# Fitting a minibinder to a nuclear transport factor 2 family protein

This site on a nuclear transport factor 2 family protein from Pseudomonadota poses a problem of mixed chemistry. Aromatic and aliphatic side chains lie among glutamates and stretches of loop backbone, so a binder has to cover greasy surface while accommodating the polar groups around it.

Target sequence: MSREAAYARIHAARGKLPRERIETAVRAFQATYARKDWQARAALLSEDVVFEDTVGVPPPAIGRQAAADYFRLIIESGWNVEMDPQKIVVMGDEAFVITHGKWGVEGEEPARLMLIHNFKFNEQGEIRHVRIAYDEQCLML

Starting binder, 75 residues: MKNIDVSLEFFRSELGHRMVYLRVVGADGSEIVIGPILLSMSRPIESVLEYLIKRAEGEDRRKLEEALEELNRRR

Structure prediction before any mutation:
């Protein structure tokens, strides 16, 4: 495959949303846990979102309201959650994100994580699918 | 969420780490799943259990309290 053919395939794989818009939405979404703003976090999602907090740990939250209920549970139960995107790669109306996370309760040393997120967007720029890759490999012991 | 079934599952991962996860299922089919996470870092599960206990009554509360006690015994 020639270089020209390869670049044409990459170009054809681009989505409809500007890269900057996707990056801004990812950073906005990740910032909402630290602000304890579950309503703002849910508002970035499409009505028909699928939210997989941990891939392979059923069930995913189906729909904006189910996701909102989950975010509210995390925040109101007293978790301190911080998500700091380290690298955002945008392709095909999707983002693939390396994220540094901190999970804990107030007054205690948090667990430190390196997570991989995938976000898929609809044409309106709402997040329609979130997948978070997490298992013991993500722990920064 | 009413008439719940509460389970804590403790296991060793493929890498040998002690793990725990929480599952709470209501009679209406609603479900909460937290984890799996390291048992040594299970404060998030404790926080969720405490939150749910404050909002539960009767047998549901008793089941959540038993789960919290088991978590503390194993931690």

Structures and outcomes here are all computed, with no affinity measurement behind them. Each trial makes one substitution in the binder and is compared with the best design so far.

At the start, the binder's third strand lies against target Pro59, Leu73 and Trp79, and the following loop reaches target Trp103, Ala111, Tyr134 and Leu139. The binder's helix meets target Leu73, Glu76, Ser77, Trp79, Val105 and Glu108, while its first strand hydrogen-bonds to target Glu136.

## The beginning of the binder's helix

Trial 1 changes Ser47 to Arg, which is predicted to make a stronger binder. The serine only grazes target Ser77 and Val105, whereas arginine packs against both. No salt bridge appears, so the benefit plausibly comes from a longer side chain that spans the gap and ends in a water-friendly group. Arg47 is carried forward.

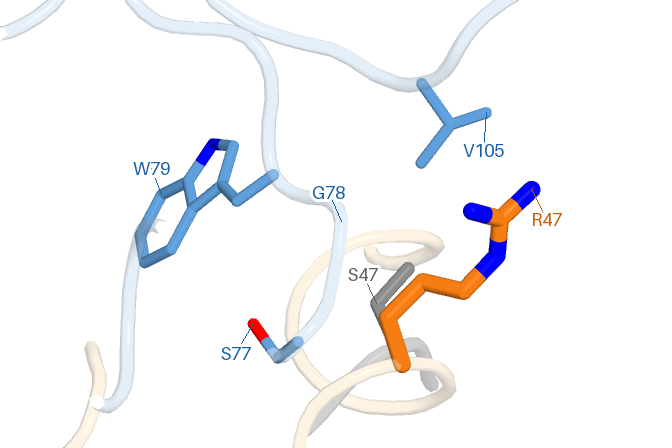
Ser47 to Arg beside target Ser77, Gly78, Trp79 and Val105, with the old side chain gray, the new one orange and target residues blue. Dashes in these pictures mark polar contacts in a single prediction; the discussion ignores those that don't recur across predictions.

In trial 2, the model suggests that Pro44 to Leu probably enhances recognition of the target. Proline rests on target Trp79. Leucine keeps that contact, reaches target Gly104 and makes a backbone hydrogen bond to Trp79, likely helped by the amide hydrogen that proline lacks. Binder Val48 also gains contact with Trp79, although binder Ile37 leaves target Trp103. Leu44 is kept.

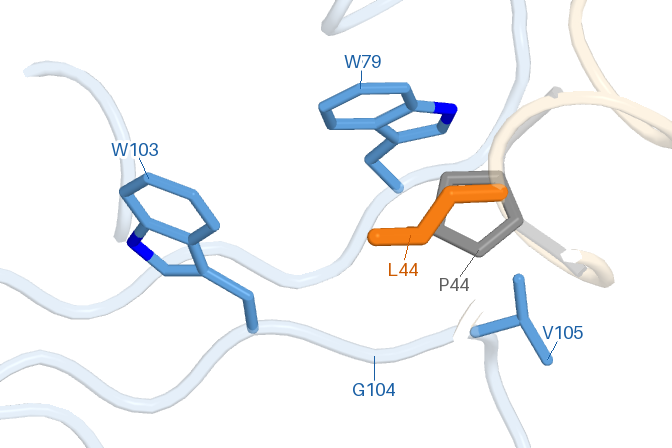
Pro44 to Leu, with target Trp79, Trp103, Gly104 and Val105.

Following Leu44 to Gln in trial 3, predicted binding is reduced. Glutamine preserves the backbone bond and the packing on target Trp79 and Gly104, and even adds a hydrogen bond to the backbone of target Trp103. That bond may not repay the cost of taking a polar amide out of water and placing it in nonpolar surroundings. Leucine stays.

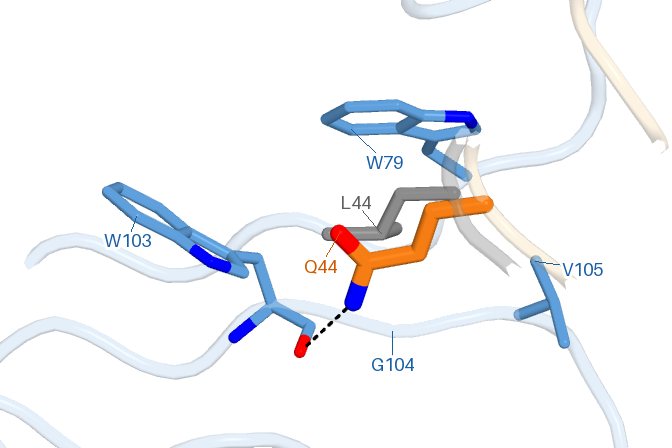
Leu44 to Gln, with target Trp79, Trp103, Gly104 and Val105.

## Contacts along the first strand, helix and loop

In trial 4, swapping Ser13 to Pro is expected to leave an equally good binder. The serine's hydrogen bond to target Glu136 gives way to packing, while binder Leu15 and His17 gain backbone bonds to that glutamate. Elsewhere, binder Arg43 loses packing and Leu44 gains some. These shifts may offset one another, and Ser13 is retained.

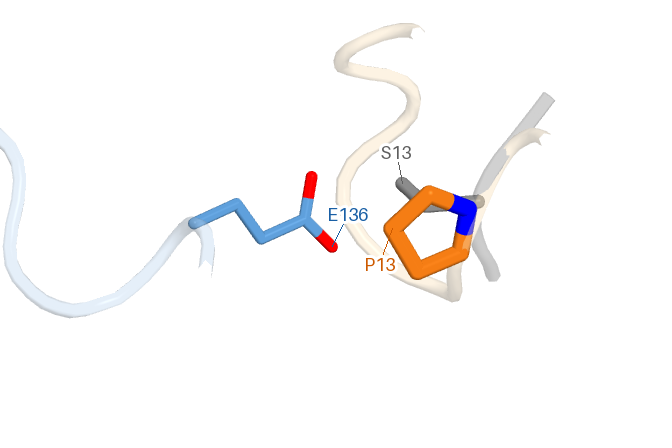
Ser13 to Pro, next to target Glu136.

Per the model, Leu52 to Val in trial 5 probably leaves recognition intact. Both side chains only brush target Leu73, so shortening this one gives up little interface. Several strand and loop contacts rearrange without a net effect, and the substitution is not adopted.

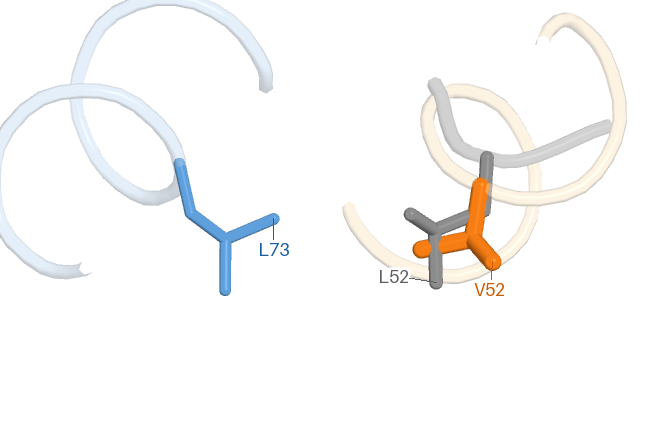
Leu52 to Val, near target Leu73.

With Leu44 to Glu in trial 6, computed binding falls sharply. Glutamate keeps the backbone bond to target Trp79, packs on Trp79 and Gly104, and adds a hydrogen bond to the Gly104 backbone. The likely problem is a partly buried negative charge with no positive partner. A carboxylate is harder to strip of water than glutamine's neutral amide, which fits the larger loss. Leu44 remains.

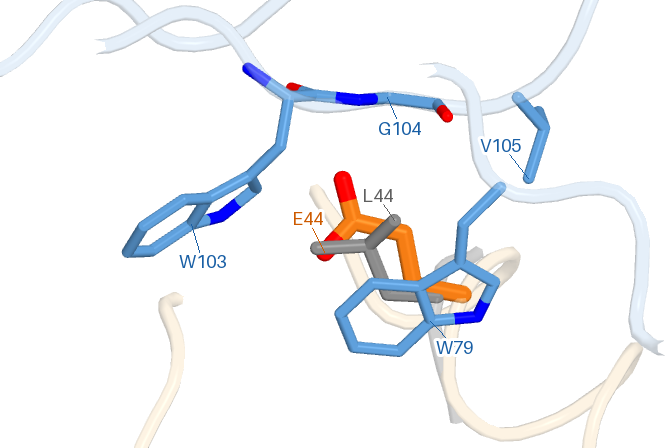
Leu44 to Glu, with target Trp79, Trp103, Gly104 and Val105.

Trial 7 changes Met41 to Arg, and the predicted result is a stronger binder. Methionine in this binder loop simply packs on target Ala111. Arginine does so too, and also hydrogen-bonds to the backbone of target Glu109, a natural pairing of a guanidinium group with a carbonyl. New backbone bonds from binder Leu15 to target Glu136 and from binder Pro36 to target Tyr134 may contribute. Arg41 joins Leu44 and Arg47 in the best design so far.

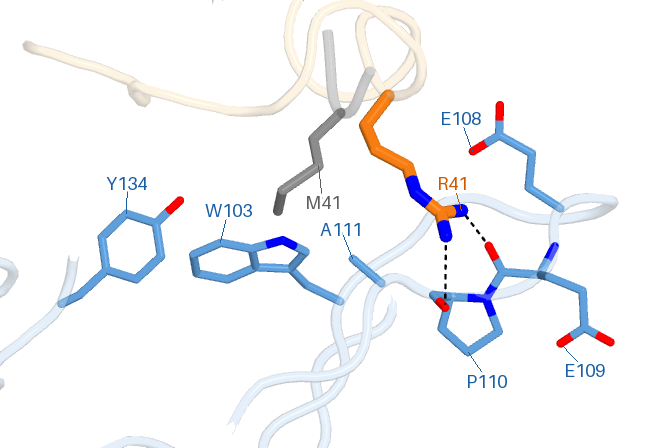
Met41 to Arg, with target Trp103, Glu108, Glu109, Pro110, Ala111 and Tyr134.

## The binder's third strand and adjoining loop

In trial 8, Val33 to Ser probably leaves recognition unchanged, according to the model. Serine packs on target Pro58 as valine does, and binder Tyr21 picks up contact with target Val57. This position appears not to need a hydrophobic side chain, but with no gain, Val33 stays.

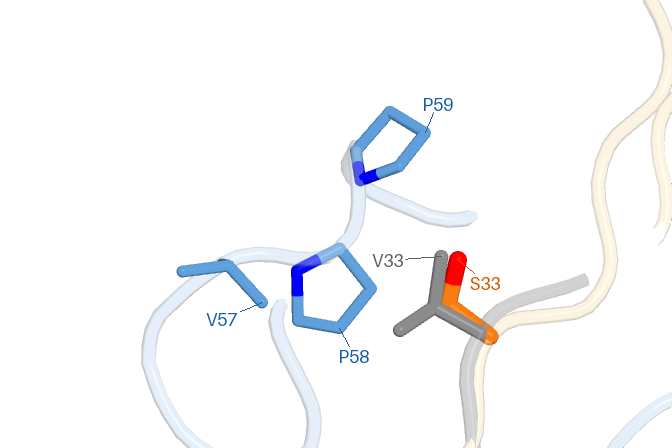
Val33 to Ser, beside target Val57, Pro58 and Pro59.

After Gly35 to Tyr in trial 9, predicted binding is weaker. Glycine scarcely reaches target Val57, while tyrosine packs against target Thr54, Val57 and Tyr134. The added contacts do not explain the loss. The ring may crowd the site, or the loop may need a backbone shape that glycine adopts more easily. Gly35 is kept.

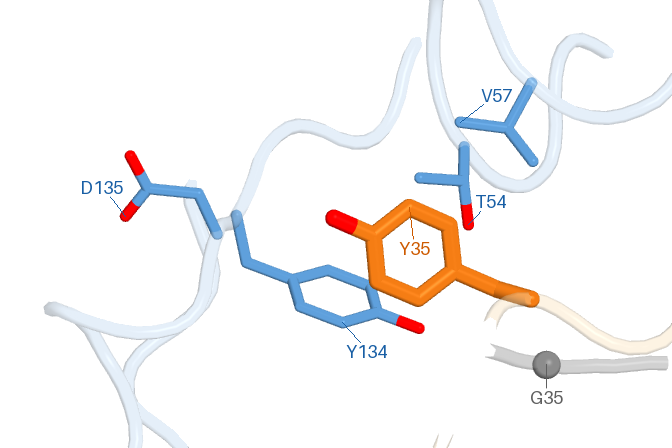
Gly35 to Tyr, among target Thr54, Val57, Tyr134 and Asp135.

## The helix face and its neighbours

In trial 10, swapping Leu44 to Ile is expected to weaken the binder. In the best design so far, leucine packs on target Trp79, Trp103, Gly104 and Val105. Isoleucine keeps the backbone bond but reaches only Trp79 and Gly104. The two side chains have the same atoms, which points to shape: branching next to the backbone seems to fill this space less well. Leucine is retained.

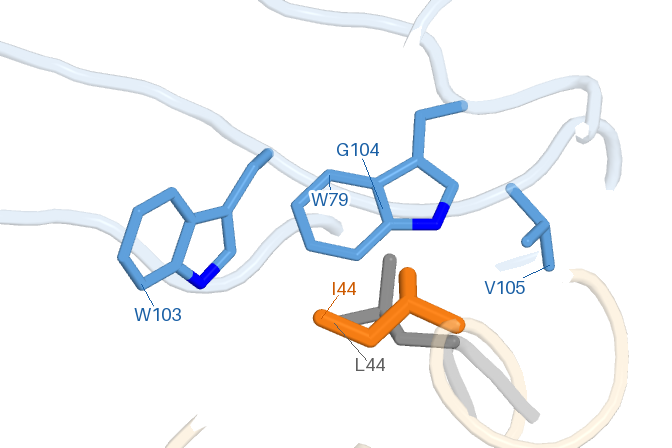
Leu44 to Ile, with target Trp79, Trp103, Gly104 and Val105.

The model indicates that Arg43 to Lys, in trial 11, probably preserves recognition. Lysine still lies against target Val105 and Glu108, but the salt bridge to Glu108 is gone. That pairing therefore seems dispensable, at least while a long, positive side chain occupies the position. Arg43 stays.

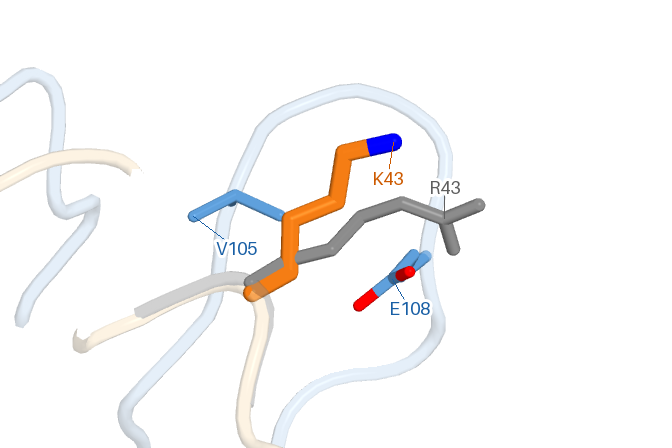
Arg43 to Lys, against target Val105 and Glu108.

Following Leu44 to Thr in trial 12, modelled binding is reduced. Like isoleucine, threonine branches next to the backbone, and it too keeps the bond to target Trp79 while losing Trp103 and Val105. It is also smaller and more polar. Binder Glu14 comes close to target Glu136 as well, which may add repulsion. The substitution is dropped.

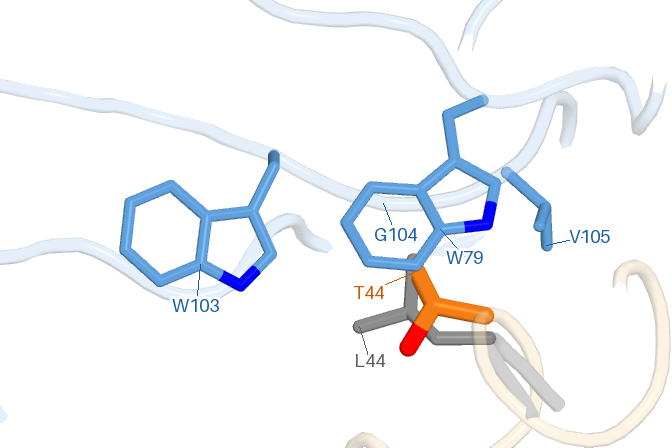
Leu44 to Thr, with target Trp79, Trp103, Gly104 and Val105.

Trial 13 changes Leu52 to Met, leaving what is predicted to be an equally good binder. Methionine makes only glancing contact with target Leu73, as leucine and valine do. The position seems too peripheral for the choice among them to matter, and Leu52 is retained.

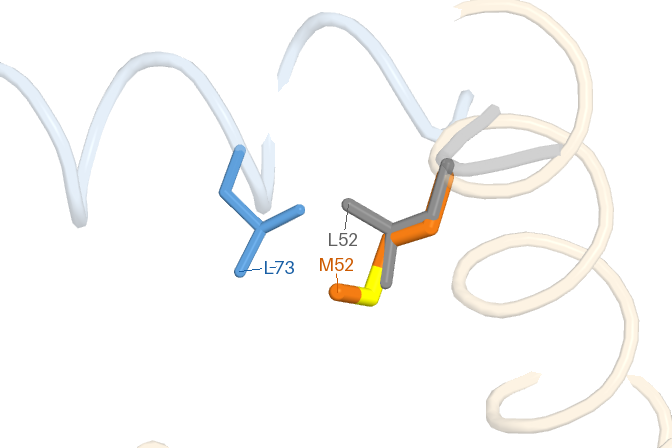
Leu52 to Met, near target Leu73.

Per the model, Arg47 to Leu in trial 14 probably impairs recognition severely. Leucine keeps the packing on target Ser77 and Val105 and adds Trp79, while binder Arg43 loses its packing on target Glu108. These contacts hardly account for so large a drop. Arginine's length and charge may suit a partly exposed spot on an acidic surface, in a way that neither serine nor leucine can. Arg47 stays.

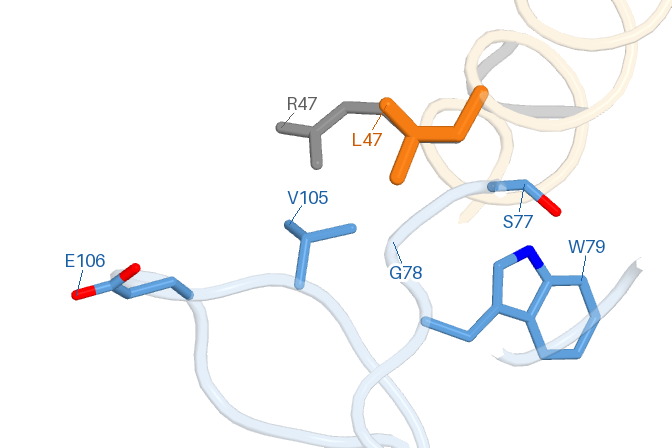
Arg47 to Leu, with target Ser77, Gly78, Trp79, Val105 and Glu106.

With Arg41 to Leu in trial 15, computed binding declines. Leucine packs on target Ala111 but cannot reproduce the hydrogen bond to the Glu109 backbone. Methionine lacks that bond too, so both comparisons suggest that arginine's polar tip supplies its advantage. Arg41 is kept.

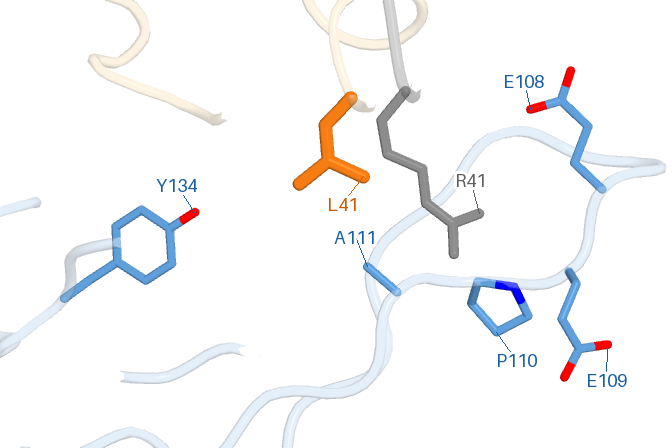
Arg41 to Leu, with target Glu108, Glu109, Pro110, Ala111 and Tyr134.

In trial 16, swapping Ile32 to Val is expected to leave the binder about as good as before. The shorter side chain nearly loses touch with target Leu73, but binder Val48 now packs there and may compensate. Ile32 remains.

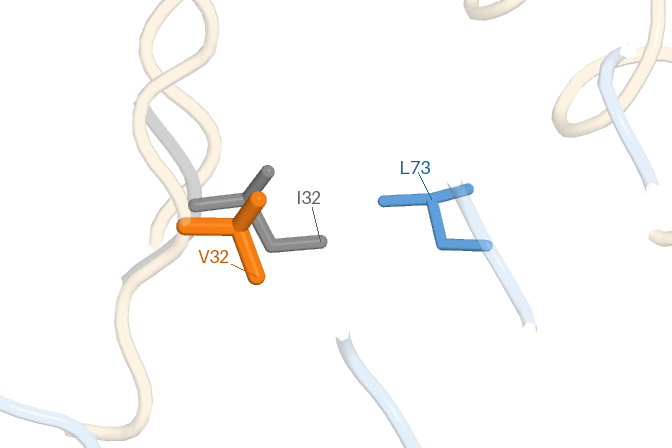
Ile32 to Val, near target Leu73.

In trial 17, the model suggests that Leu44 to Phe greatly impairs recognition. Phenylalanine keeps the backbone bond to target Trp79 and touches Trp79, Trp103, Gly104 and Val105, just as leucine does, so lost contacts are not the explanation. A broad, rigid ring may fit this space only with strain. Leu44 is retained.

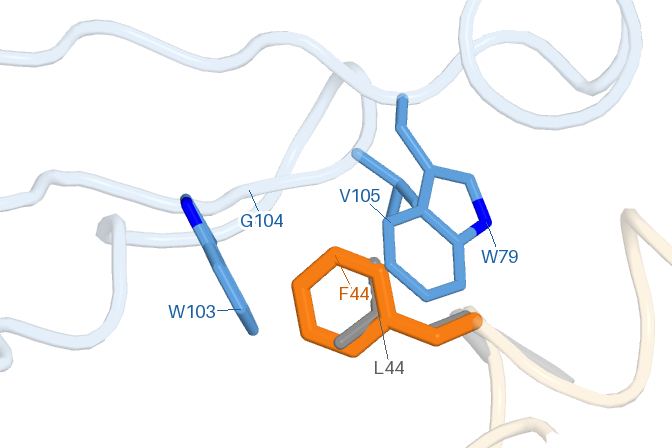
Leu44 to Phe, with target Trp79, Trp103, Gly104 and Val105.

## The whole interface

The best design overall carries Met41 to Arg, Pro44 to Leu and Ser47 to Arg. It is predicted to bind far better than the starting design, and its interface is modelled with confidence.

Final binder: MKNIDVSLEFFRSELGHRMVYLRVVGADGSEIVIGPILLSRSRLIERVLEYLIKRAEGEDRRKLEEALEELNRRR

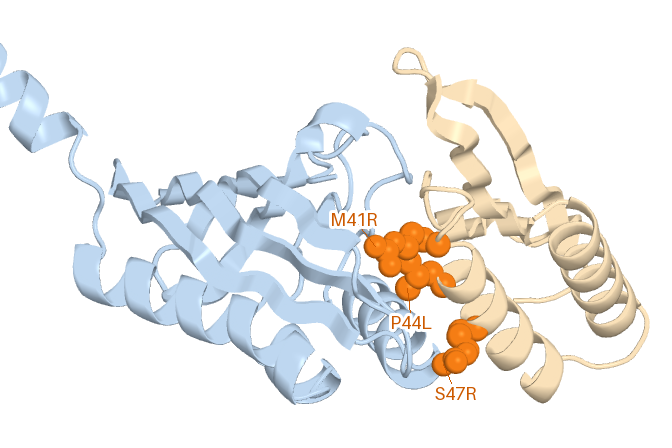
The final complex, with the target pale blue, the binder pale orange and the side chains that differ from the start as orange spheres.

The predictions favor a closely fitted aliphatic side chain flanked by long, basic ones. Binder position 44 wants leucine, which covers target Trp79, Trp103, Gly104 and Val105 and leaves its backbone free to bond to Trp79. Proline, polar or acidic residues, branching next to the backbone and a phenyl ring all fare worse there. Arginine is favored at binder position 41, where it reaches the target's Glu109 backbone, and at 47, where it lies across target Ser77 and Val105. Leucine is best avoided at both, especially 47, as is tyrosine in place of binder Gly35.

Binder positions 13, 32, 33, 43 and 52 tolerate the alternatives tried. Binder Ile34 and Val48 against target Trp79, and binder Tyr51 against target Leu73, Glu76 and Ser77, also support the modelled interface, though their preferences are untested. Across the site, the predictions favor matching each side chain's shape and polarity to its surroundings over simply adding contacts or hydrogen bonds.